Student: The target is a DUF2867 domain-containing protein, with this sequence: METVLPGAHYTDTFSRPINETATPEQWARALFGDVPGPGARLIWRGLLGLRLSRGPSAETVAGWRIAERGDDWIRLETTSWFLTANLLVTAADDRLTLSTYLRYDRRIGYLVWPPLSAVHRRLAPGLLRDAKLRP

The starting minibinder is: NDDDIEPTPSPPGPPGSKKVHKIVLRAVIDIVEYILENGDLSDASRRALERLLDALKEVLDAL

Predicted structure:
Amino acid sequence: METVLPGAHYTDTFSRPINETATPEQWARALFGDVPGPGARLIWRGLLGLRLSRGPSAETVAGWRIAERGDDWIRLETTSWFLTANLLVTAADDRLTLSTYLRYDRRIGYLVWPPLSAVHRRLAPGLLRDAKLRP
Amino acid sequence: NDDDIEPTPSPPGPPGSKKVHKIVLRAVIDIVEYILENGDLSDASRRALERLLDALKEVLDAL
């Protein structure tokens, strides 16, 4: 896999070891939940304007559309009026990896996302640490 | 358990002043504090927003 989001202006990647076997979708739901949480509703939908579906669905994770599924990965995507955003969750080689890709479709993205990206990078390790698979 | 967090790439420094970044962060902090103070939140939702608030304040303090 080479380019998740062509023209991305921002990327980051966080990973941790795992000792459980599960599908990438199961891991994505462990990371983010089936429906958007309060942080997702405030930051993703409220501030970034990202489209998030409200209810649980086989075609969404935390309101993000499941765009593609591979053997060891799942790609989530959504857009707003000024951003295109992708999340890639990879569960391979005994590692859980979360990669974030944003493209700024309008200039305001250069003002809004950078401070929020610092917050995202502060929270991402805890997100990975706290992900729990369901029975 | 030790999380081996792979290094995050340094984001490019966007054009713009720290003043604008502080304004954005301050606005978000105000909204989160308002929700925590006035919202009807489950315990889980409250804890999630409190973690977000702490991260926001840490980033603001570092500017």

Tutor: All structures here are computed, so every effect on binding is a prediction rather than a measurement.

Student: What does P11W/V20L/L25I/V59L do to the binder?

Tutor: Predicted binding is reduced. Originally, loop residue P11 rests on target Y10, V20 and L25 in helix 1 on target L111 and P115, and V59 in helix 2 on target A118 and V119. The mutant has no reliable pose, so no single edit can be blamed.

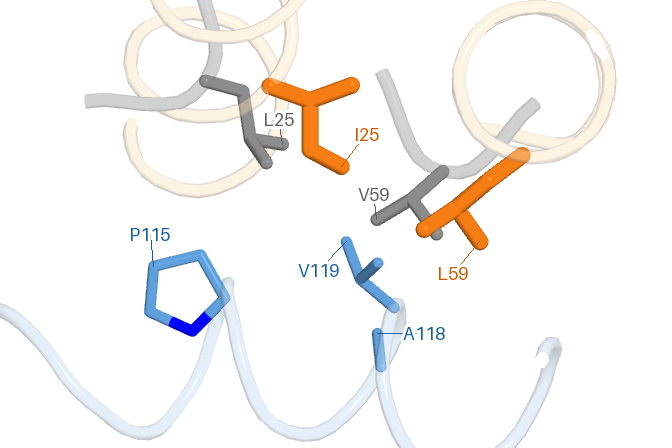
Binder edits V59L and L25I near target P115, A118 and V119, with old side chains gray, new ones orange and target residues blue. These views use one predicted model apiece and draw its polar contacts as dashes; the text goes by what most predictions agree on, which may be fewer bonds.

Student: And I5V/P14E/V20I/E58R?

Tutor: The modelled interaction gets weaker, and its geometry is uncertain. I5V shortens a loop side chain lying against target F14 and P125, while E58R puts a positive charge where a salt bridge to target R122 was. Either might contribute.

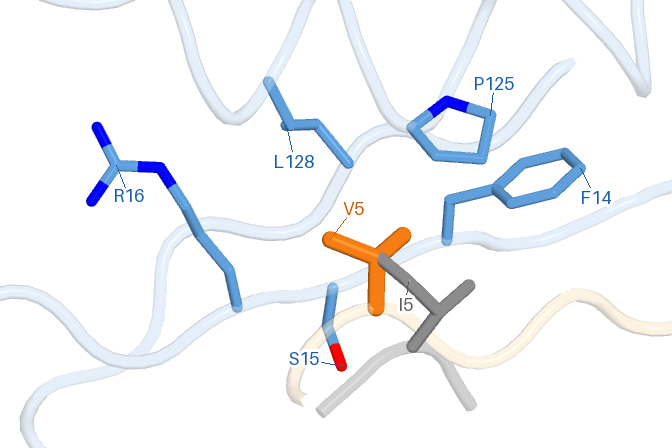
Binder edit I5V beside target F14, S15, R16, P125 and L128.

Student: What about D3A/V24A/V28I/L52N?

Tutor: This is predicted to diminish binding, with no dependable pose. V24, V28 and L52 originally touch target P115, L47 and I43, respectively. Shrinking the first and making the last polar plausibly erodes that hydrophobic surface.

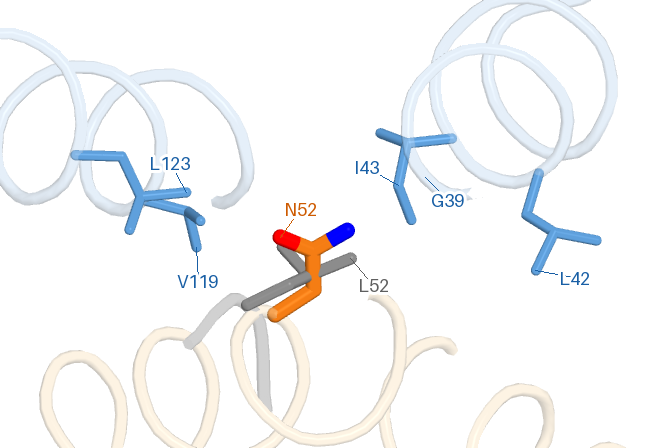
Binder edit L52N among target G39, L42, I43, V119 and L123.

Student: How does A55G fare alone?

Tutor: It is predicted to be damaging, and the binder cannot be placed with confidence. Glycine removes the methyl group that meets target L123 and may also loosen helix 2.

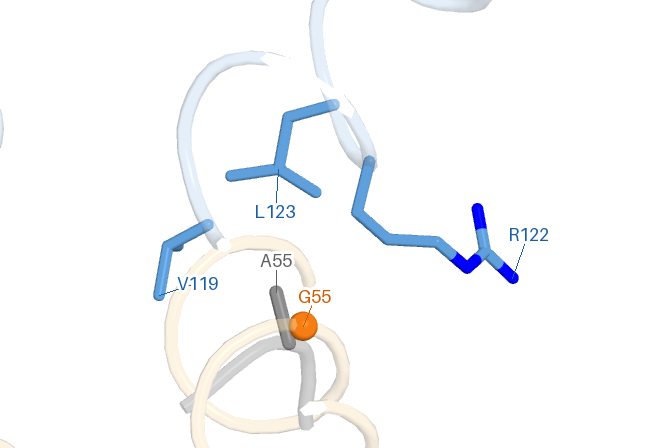
Binder edit A55G near target V119, R122 and L123.

Student: What happens with D3A/D4E?

Tutor: Predicted binding is essentially unchanged, so we keep the starting design. A3 grazes target S15 and P125, and position 4 trades a backbone hydrogen bond to target R95 for one to target S15, perhaps an even exchange.

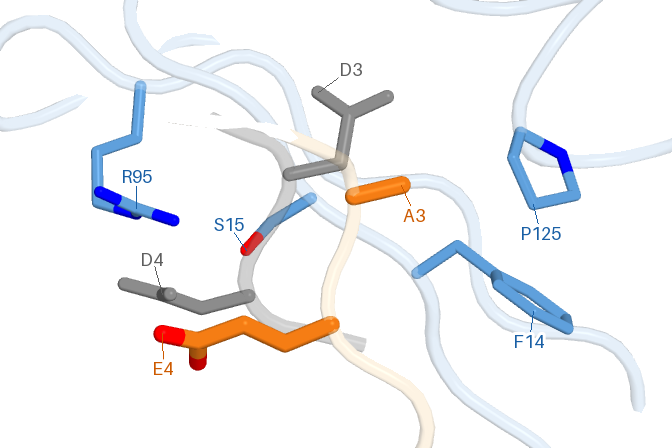
Binder edits D4E and D3A near target F14, S15, R95 and P125, with the old binder laid onto the new pose.

Student: And P9Y/A48P/R51V/A55L?

Tutor: The modelled interface deteriorates, leaving no trustworthy pose. Of the original residues, only A55 has substantial contact, with target L123. Leucine may crowd that spot, or proline at 48 may disrupt helix 2.

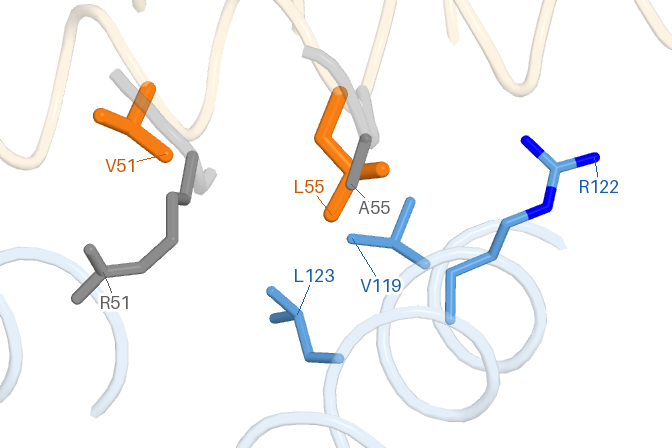
Binder edits A55L and R51V near target V119, R122 and L123.

Student: What does V24I/R51Y give?

Tutor: Predicted binding is improved, making this the best design so far. I24 keeps target P115 and also reaches target L111, while Y51 lies against target L123, which arginine only brushed. Both add hydrophobic contact, though their shares cannot be separated.

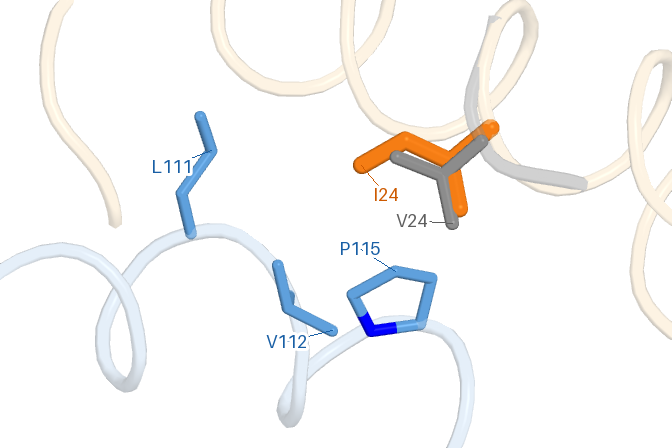
Binder edit V24I beside target L111, V112 and P115.

Student: What if we add D2V?

Tutor: The modelled interaction gets stronger, and we keep the edit. D2 has no steady contact, whereas valine nestles among target F14, R16, P125, L128 and R129, probably anchoring the loop on a largely nonpolar patch. The pose shifts too: binder D3 gains a backbone hydrogen bond with target S15 and a salt bridge to target R95, while binder I5 leaves target P125 and binder S45 leaves target P38.

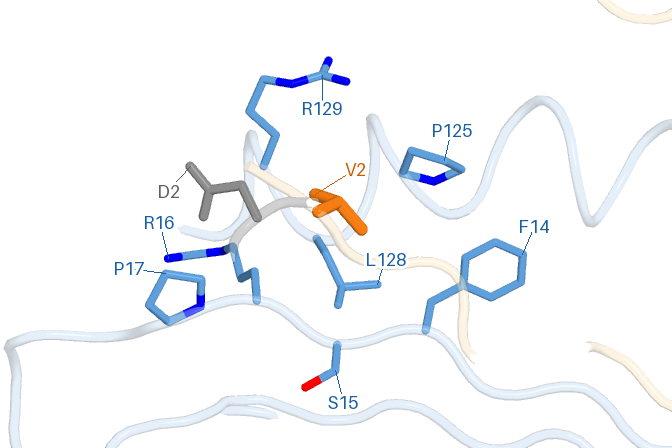
Binder edit D2V with target F14, S15, R16, P17, P125, L128 and R129.

Student: How about V59I?

Tutor: Predicted binding is sharply reduced, and no credible pose remains. Valine sits against target A118 and V119. Isoleucine adds just one carbon, which suggests there is little spare room.

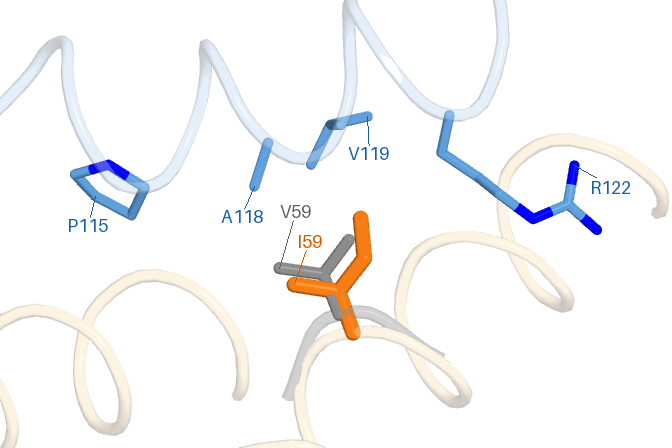
Binder edit V59I near target P115, A118, V119 and R122.

Student: And S17R/E58L?

Tutor: The pair is predicted to be very damaging, with no settled pose. S17 only skims target L111, but E58 pairs with target R122, which leucine cannot do. That loss is a plausible cause, though the bulky arginine at 17 could matter too.

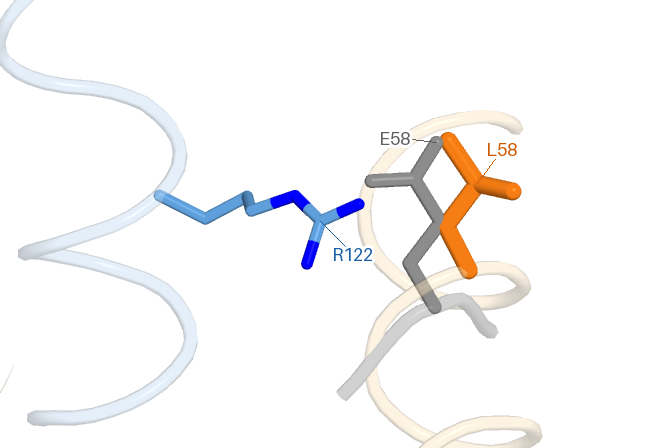
Binder edit E58L beside target R122.

Student: What comes of N1I/P7F/A48M/L52Y?

Tutor: The modelled interaction gets much weaker. I1 and M48 make no lasting contact, although F7 finds target F14 and R121, and Y52 extends from target I43 to V119 and L123. The pose shifts, separating binder V2 from target P125, and binder E6 takes over D3's polar bonds. The larger rings may displace a better arrangement.

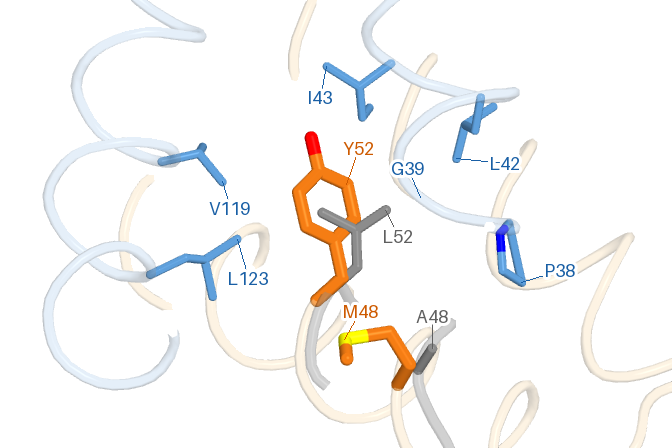
Binder edits L52Y and A48M near target P38, G39, L42, I43, V119 and L123.

Student: What about D4Y alone?

Tutor: It is predicted to be tolerated, with no clear gain, so it is not adopted. Aspartate here lies against target F14, which the tyrosine merely grazes.

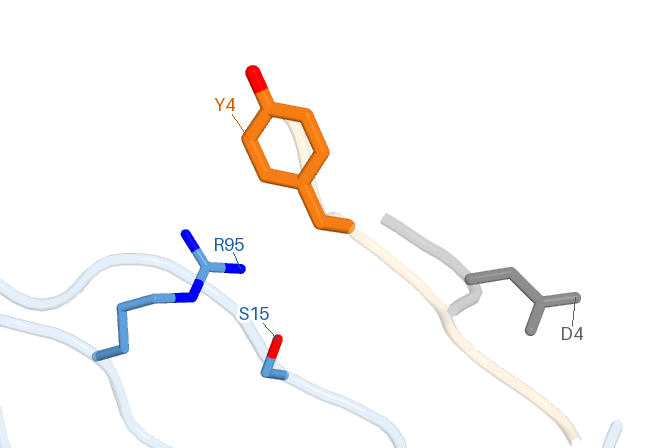
Binder edit D4Y near target S15 and R95, with the old binder laid onto the new pose.

Student: And D3V/D4Y/S10F/H21A?

Tutor: The modelled interface improves, giving a new best design so far. Binder F10 swaps serine's hydrogen bond to target Y104 for contact with target Y10, W113 and P114, rings that suit an aromatic partner. Y4 meets target F14 and R121, and A21 still touches target P115. V3 loses the salt bridge to target R95 but keeps the backbone bond to target S15. D4Y is neutral alone, so the gain probably involves the other edits.

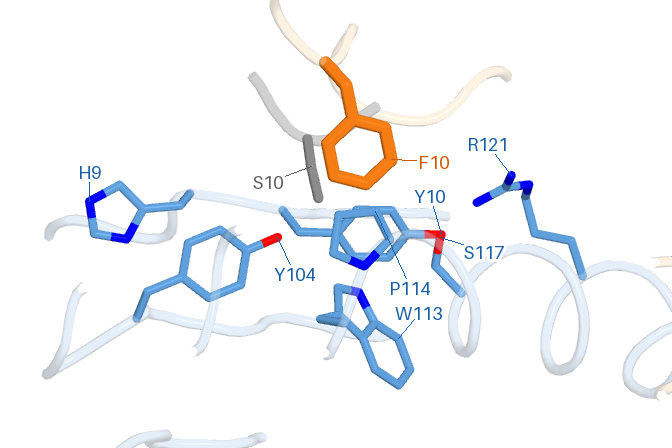
Binder edit S10F with target H9, Y10, Y104, W113, P114, S117 and R121.

Student: What does A21V/A55G do from there?

Tutor: It is predicted to diminish binding greatly. V21 stays on target P115, but binder I24 and L25 lose target V112 and P115, respectively. G55 hardly reaches target L123, and new hydrogen bonds from binder Y51 to the target backbone apparently do not compensate. This fits the earlier A55G result, though A21V may contribute.

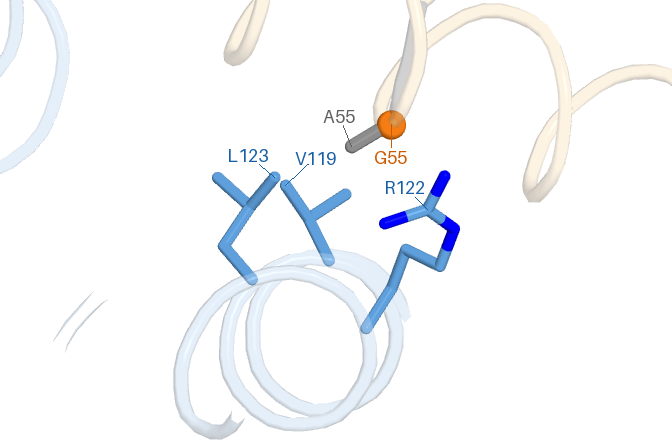
Binder edit A55G beside target V119, R122 and L123.

Student: And S45M?

Tutor: Predicted binding is reduced. Methionine touches target P38 just as serine does, while binder I31 loses target L42 and binder V59 loses target R122. The longer side chain may nudge the helices out of place.

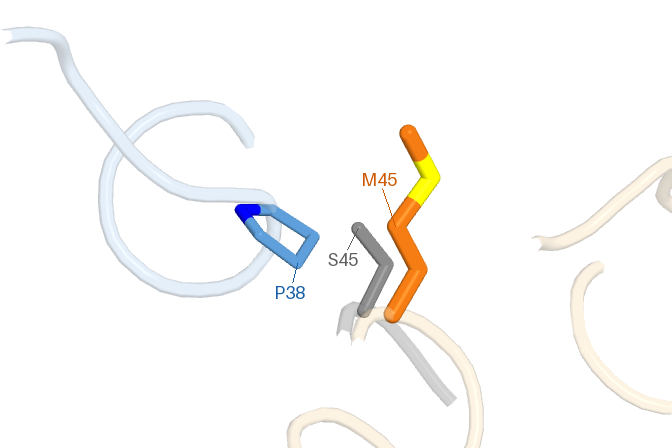
Binder edit S45M next to target P38.

Student: How does I5T/L49D/L52I/A62V turn out?

Tutor: The modelled interaction gets weaker. T5 keeps its backbone bond to target T13 but loses the packing there. D49 trades nonpolar contact with target P38 for a hydrogen bond to the backbone of target G39, I52 moves from target I43 to G39 and L123, and V62 stays peripheral. Lost hydrophobic contact may outweigh the gains.

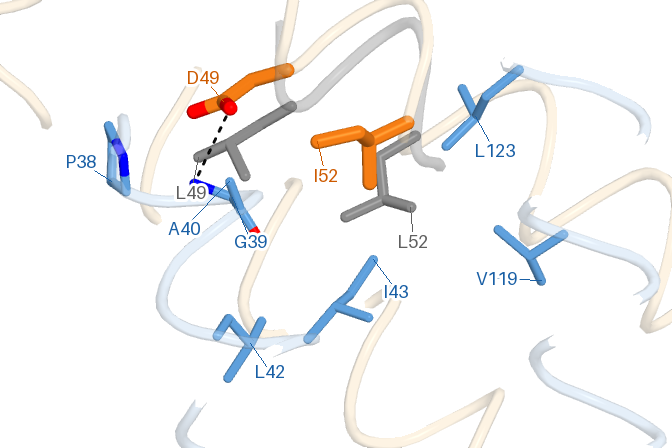
Binder edits L52I and L49D near target P38, G39, A40, L42, I43, V119 and L123.

Student: What about A21F/A55S?

Tutor: The modelled interface deteriorates badly, and the pose becomes unreliable. The two alanines sit against target P115 and L123. Phenylalanine may be too large for the first site, and serine too polar for the second.

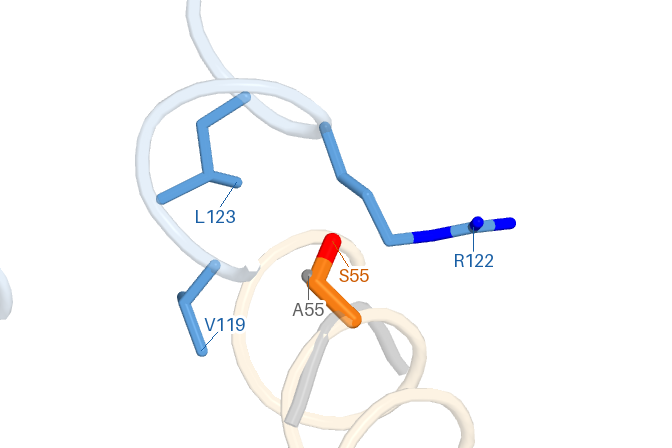
Binder edit A55S near target V119, R122 and L123.

Student: And V2D/I5A/Y51R/V59A?

Tutor: This is predicted to boost binding, and all the edits are kept. D2 gives up the patch around target F14 and P125, but binder V3 moves in, and A5 shifts from target T13 to F14. R51 only brushes target L123, as Y51 does by this stage. A59 retains target A118, V119 and R122 with less bulk, which may ease a tight fit, though its effect is not isolated.

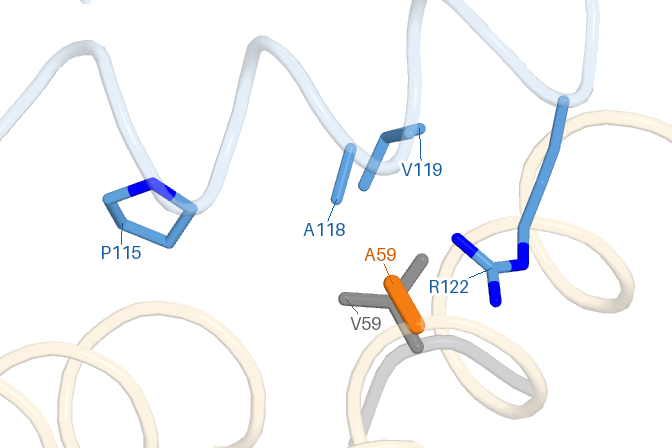
Binder edit V59A near target P115, A118, V119 and R122.

Student: Which design is best overall?

Tutor: That last mutant, with a confidently modelled interface and far better predicted binding than the start. It carries D3V/D4Y/I5A/S10F/H21A/V24I/V59A: NDVYAEPTPFPPGPPGSKKVAKIILRAVIDIVEYILENGDLSDASRRALERLLDALKEALDAL

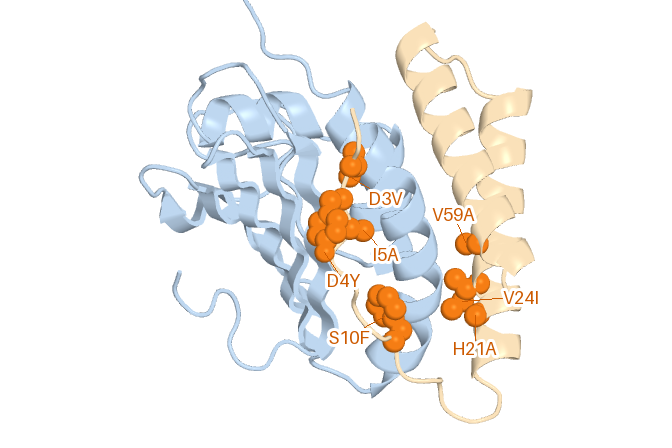
The whole final complex, with the target pale blue, the binder pale orange and side chains that differ from the start as orange spheres.

Student: So what does this target want from a binder?

Tutor: In the loop, the predictions favor a valine at 2 or 3 against target F14, P125 and L128, with backbone hydrogen bonds to target T13 and S15. An aromatic at binder position 10 appears to suit target Y10.

On the helices, they favor nonpolar side chains: I24 and L25 around target P115, V28 and I31 on target L47 and L42, and L49, L52 and L56 on target P38, I43 and V119. Binder positions 21, 55 and 59 appear to suit alanine, and an acidic residue at 58 complements target R122.

Single edits argue against glycine at 55, isoleucine at 59 and methionine at 45. More tentatively, combined edits argue against bulk at 21, polar residues at 49 and 52, and losing the negative charge at 58.